Engineer: This site on a phytanoyl-CoA dioxygenase family protein combines exposed strand backbone, which needs hydrogen-bond partners, with hydrophobic side chains that need covering. How can a 93-residue minibinder supply both?

The target sequence is: GSGLHWDVSLAQPMPDKFQGLLYLTDCGHRDGAFHCVPGFHRQLADWLQQLPAGANPRETAEKTLVPQAVPGNAGDFVIWHQALPHCATPNYGNKPRIVQYLTYIPDEHSDHEVWI

The starting binder is: MREFDAEVEVNGLRRPARIIFPFDDDDDFELDAAFLEAIAEGPEAVAELFYEAFGIRLHVEEADGNEIAFSFEAEDGDRSFRFRIVIFASDDD

Analyst: It begins by pairing its second strand with target F77 and I79 and laying its second helix over target F18 and L102. All structures and outcomes here are computed, and none has been confirmed by experiment. Each trial mutates the template, meaning the best design so far.

Engineer: Does A53→N, in the binder's second helix, weaken the interaction?

Analyst: No, it is predicted to tighten greatly. Alanine only rests against target F18. Asparagine keeps that contact and hydrogen-bonds to the F18 backbone, while its own backbone bonds to target T103. The short amide seems well placed to satisfy an exposed polar group. This becomes the template.

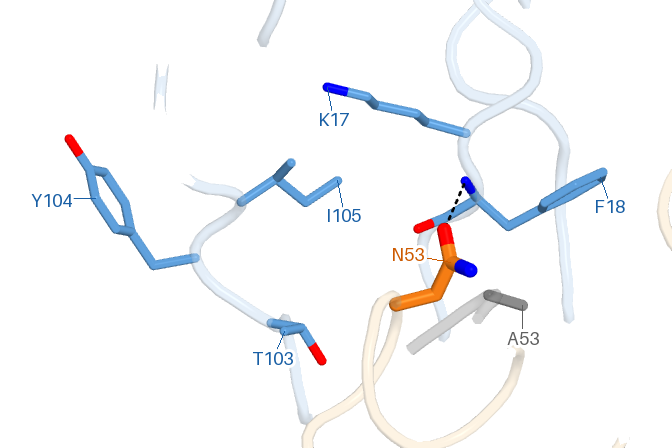
A53→N near target F18 and T103, with the old side chain gray, the new one orange and target residues blue. Each close-up shows one of several predicted models, with close polar atoms joined by dashes; some don't hold up in repeat predictions, and the text doesn't count them.

Engineer: Is it fair to say that F54→Y, next door, outperforms the template?

Analyst: No, it is predicted to underperform badly. Phenylalanine lies against target F18, Q19, G20, F77 and I79, whereas tyrosine yields no reliable model of the complex. That largely nonpolar patch may have no room or partner for a hydroxyl.

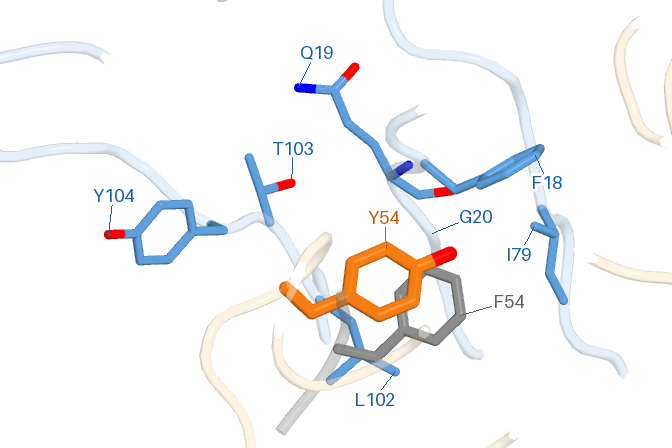
F54→Y near target F18, Q19, G20 and I79.

Engineer: Would N53→Q make the binder better?

Analyst: Probably not; it looks far worse, with no dependable placement on the target. Glutamine keeps the amide but adds a carbon, which may spoil the geometry of asparagine's bond to the target F18 backbone.

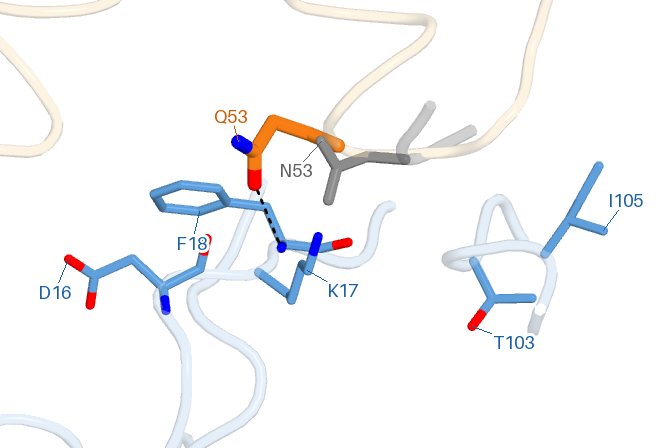
N53→Q near target K17, F18 and T103.

Engineer: If we make A34→N in the binder's first helix, do we lose affinity?

Analyst: Yes, predicted affinity falls sharply. Alanine touches target F18, but asparagine finds no stable contact, and binder D32 also leaves F18. An amide presumably pays off only where a partner is within reach.

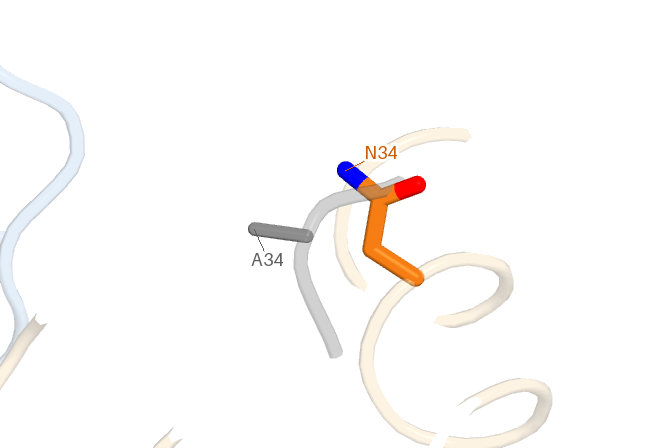
A34→N, with the old binder superposed on the new pose and no target residue near enough to draw.

Engineer: Does A74→L, on the binder's fourth strand, loosen the complex?

Analyst: No, the modelled interaction tightens. Alanine has no lasting contact in the template, while leucine reaches target Q100 and L102, plausibly filling a gap. Binder D32 also gains a hydrogen bond to target H41. The mutation is carried forward.

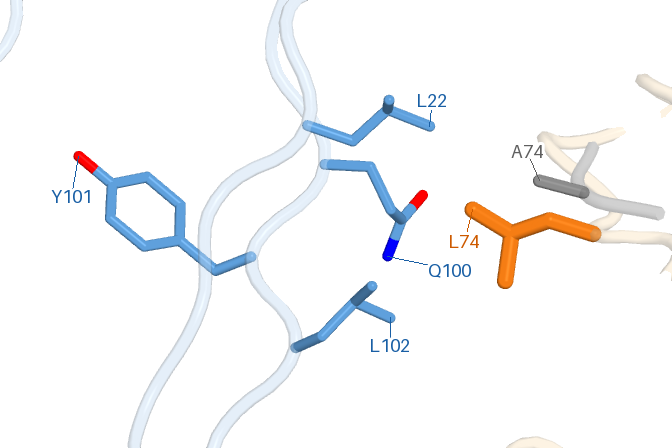
A74→L near target L22, Q100 and L102.

Engineer: Does the loop variant F23→Y outperform the template?

Analyst: No, it is predicted to bind less well. Phenylalanine contacts target H41 and R42; tyrosine keeps only H41, and binder P22 loses target P38. The hydroxyl gains no hydrogen bond and may shift the loop.

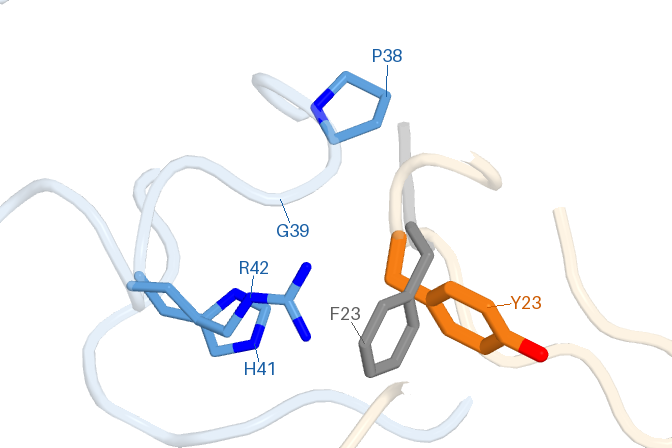
F23→Y near target P38, H41 and R42.

Engineer: Would F54→H improve the binder?

Analyst: Probably not; it looks much worse. Phenylalanine covers target F18, Q19, I79 and L102, while histidine leaves the binding arrangement uncertain. With the tyrosine result, this suggests that a ring alone is insufficient and polarity is unwelcome.

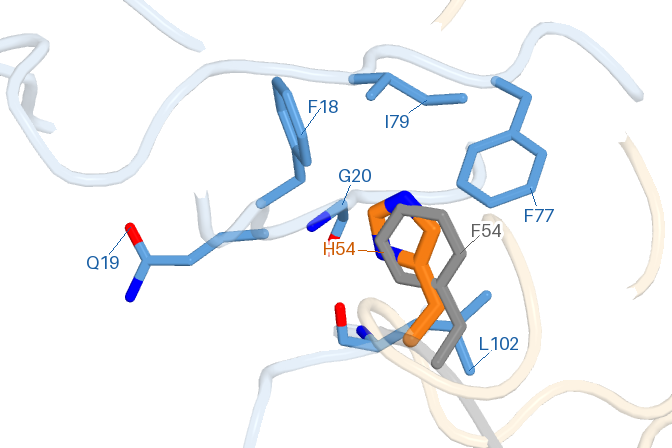
F54→H, superposed on the earlier design's pose, near target F18, I79 and L102.

Engineer: If we make F54→L, do we lose affinity?

Analyst: Yes, the computed loss is large. Of those four target contacts, leucine retains only Q19. It is nonpolar, but apparently lacks the breadth to span the patch.

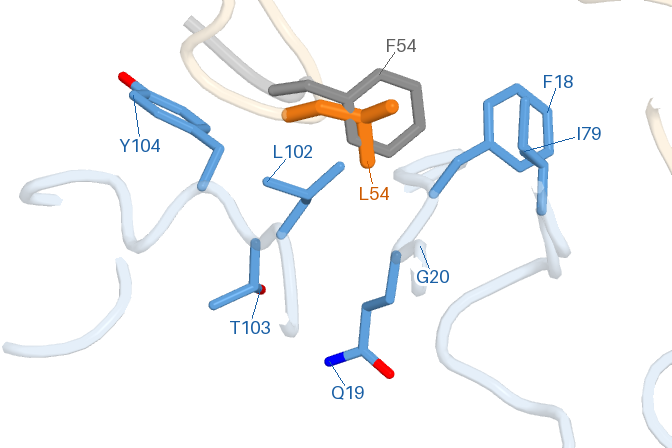
F54→L near target F18, Q19, I79 and L102.

Engineer: Does L74→Y weaken the interaction?

Analyst: Yes, severely in the prediction. Tyrosine trades target L102 for L22 and adds a hydrogen bond to target Q100, but binder P22 and F23 lose target P38 and R42, respectively. The bigger ring may reseat the binder. Leucine beats both alanine and tyrosine, suggesting that intermediate size fits best.

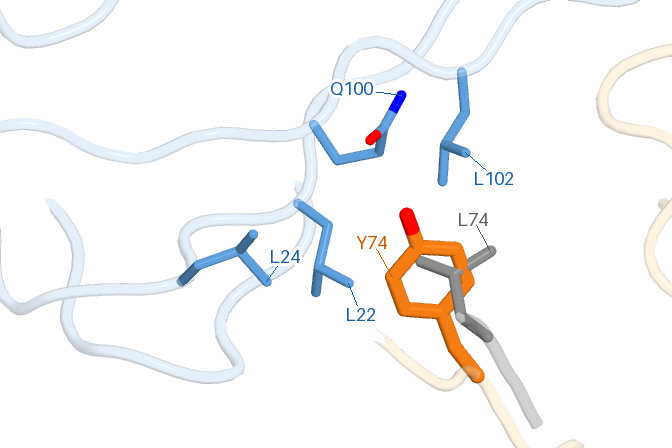
L74→Y near target L22, Q100 and L102.

Engineer: Is it fair to say that A17→R, on the binder's second strand, beats the template?

Analyst: No, it is predicted to fall far short, with no trustworthy docked structure. Alanine sits against target G75, and such a close approach to glycine probably leaves little space for a long, charged side chain.

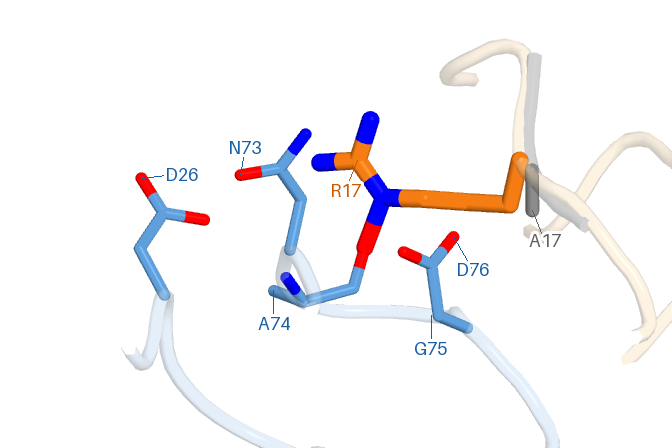
A17→R near target D26, G75 and D76.

Engineer: Would F21→H, along the same strand, make a better binder?

Analyst: Probably not; it looks far worse. Phenylalanine leans on target I79, and with histidine no convincing complex emerges. A polar ring is likely a poor cover for isoleucine.

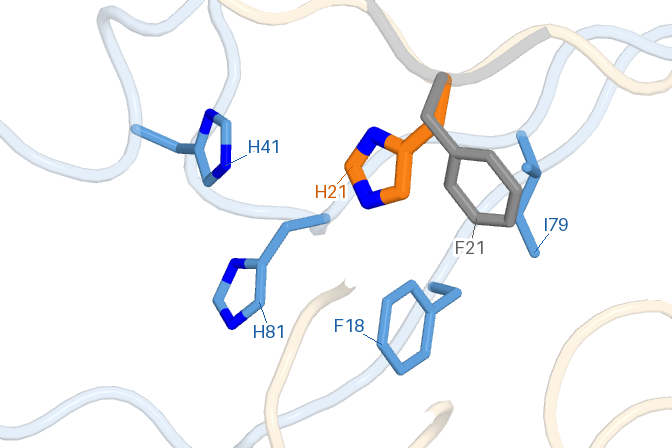
F21→H near target F18, I79 and H81.

Engineer: If we make D76→N on the binder's fourth strand, does affinity drop?

Analyst: No, predicted affinity holds about level. Both side chains touch target L24, so the charge seems to matter little. The template keeps aspartate.

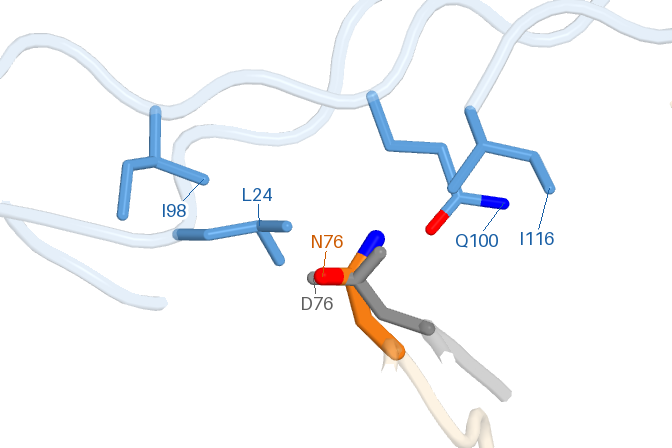
D76→N near target L24, I98 and Q100.

Engineer: Does V10→I, on the binder's first strand, weaken the interaction?

Analyst: No, it is predicted to tighten. Valine has no persistent contact and isoleucine only grazes target A74, which hardly explains the gain. Elsewhere, binder F50, F54 and F72 pick up target F77, G20 and L22, respectively, so the extra carbon may act through the binder's own packing. The template now includes I10.

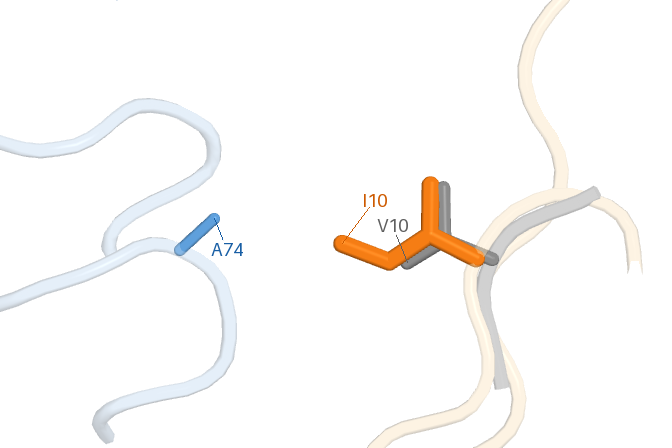
V10→I near target A74.

Engineer: Does the binder loop variant D24→P outperform the template?

Analyst: No, computed performance is on par. Aspartate brushes target P38 and G39, while proline settles against P38 without evident benefit. The template stays as it is.

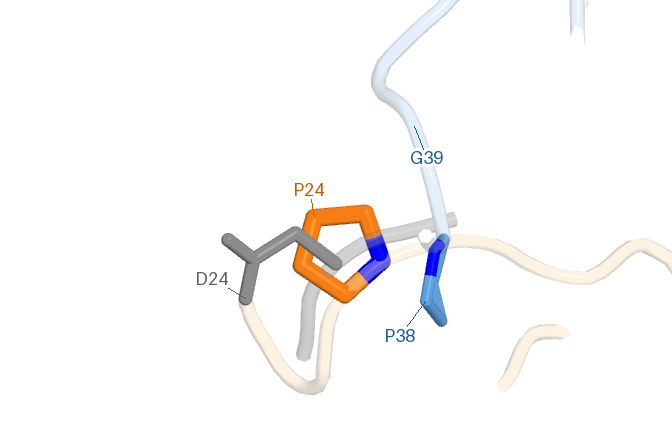
D24→P near target P38 and G39.

Engineer: Would E52→R, in the second helix, improve the binder?

Analyst: Probably not; it looks much worse. Either residue only skims target Y104, so direct contacts do not account for this. Binder P22, I56 and F72 lose target P38, L102 and L22, respectively, hinting that the charge reversal disturbs the wider fit.

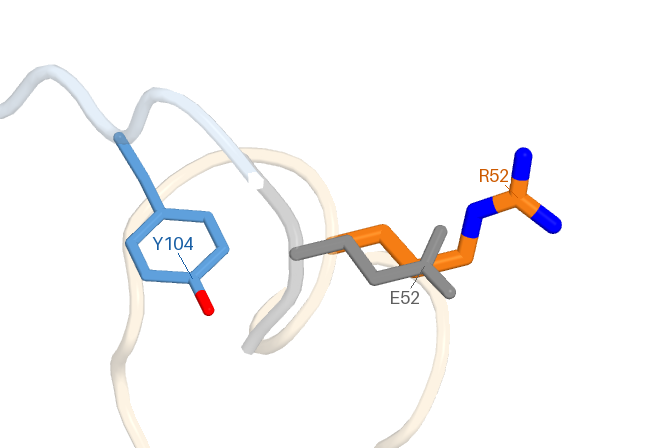
E52→R near target Y104.

Engineer: If we make F54→L with I10 now in place, do we lose affinity?

Analyst: Yes, predicted affinity again falls steeply. Phenylalanine spans target F18, Q19, G20, F77, I79 and L102, while leucine keeps just Q19 and I79. The need for a broad ring seems to persist in this template.

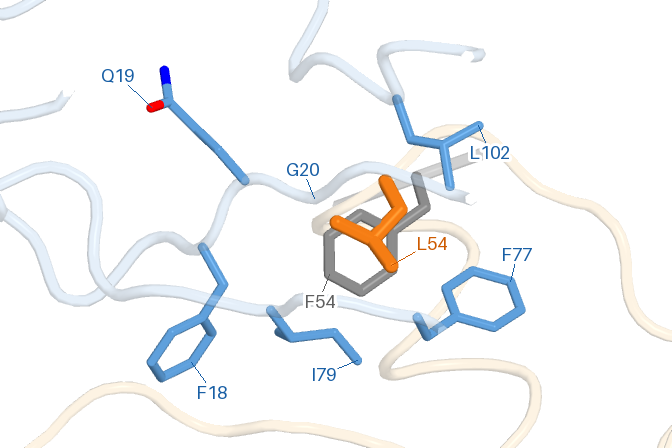
F54→L in the I10 template, near target F18, Q19, F77, I79 and L102.

Engineer: Which design is best overall?

Analyst: The one combining A53→N, A74→L and V10→I. It is predicted to bind far better than the starting design, with a confidently modelled interface.

Its sequence is: MREFDAEVEINGLRRPARIIFPFDDDDDFELDAAFLEAIAEGPEAVAELFYENFGIRLHVEEADGNEIAFSFELEDGDRSFRFRIVIFASDDD

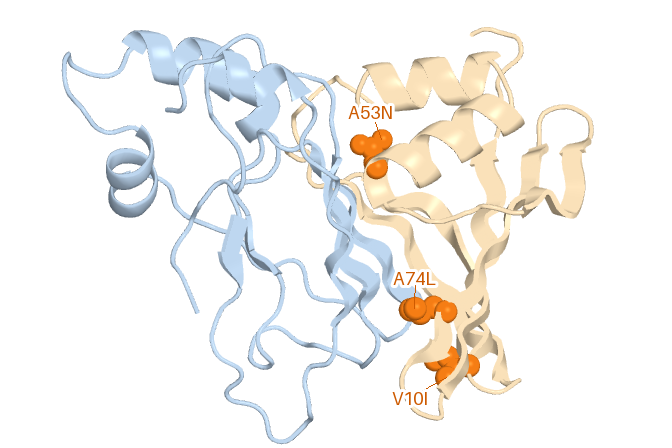
The final complex, with the target pale blue, the binder pale orange and side chains that differ from the start as orange spheres.

Engineer: So what does this target want from a binder?

Analyst: The predictions favor a paired strand flanked by closely fitted nonpolar side chains. Binder R18 and I20 make the backbone bonds to target F77 and I79, R18 forms a salt bridge with target D76, and binder P22 nestles against target C36, V78 and W80, though no trial varies these.

On the binder, they favor phenylalanine at 54 over the target's F18, I79 and L102 patch, at 21 against target I79, and at 23 beside target H41. Position 53 suits asparagine, whose short amide reaches the target F18 backbone. Alanine suits 17 and 34, isoleucine suits 10, and leucine suits 74, where it lies against target L24 in the final model. Binder positions 24 and 76 tolerate the substitutions tried.

They argue against polar rings in place of those phenylalanines, leucine at 54, a longer amide at 53, asparagine at 34, tyrosine at 74, and arginine at 17 or 52.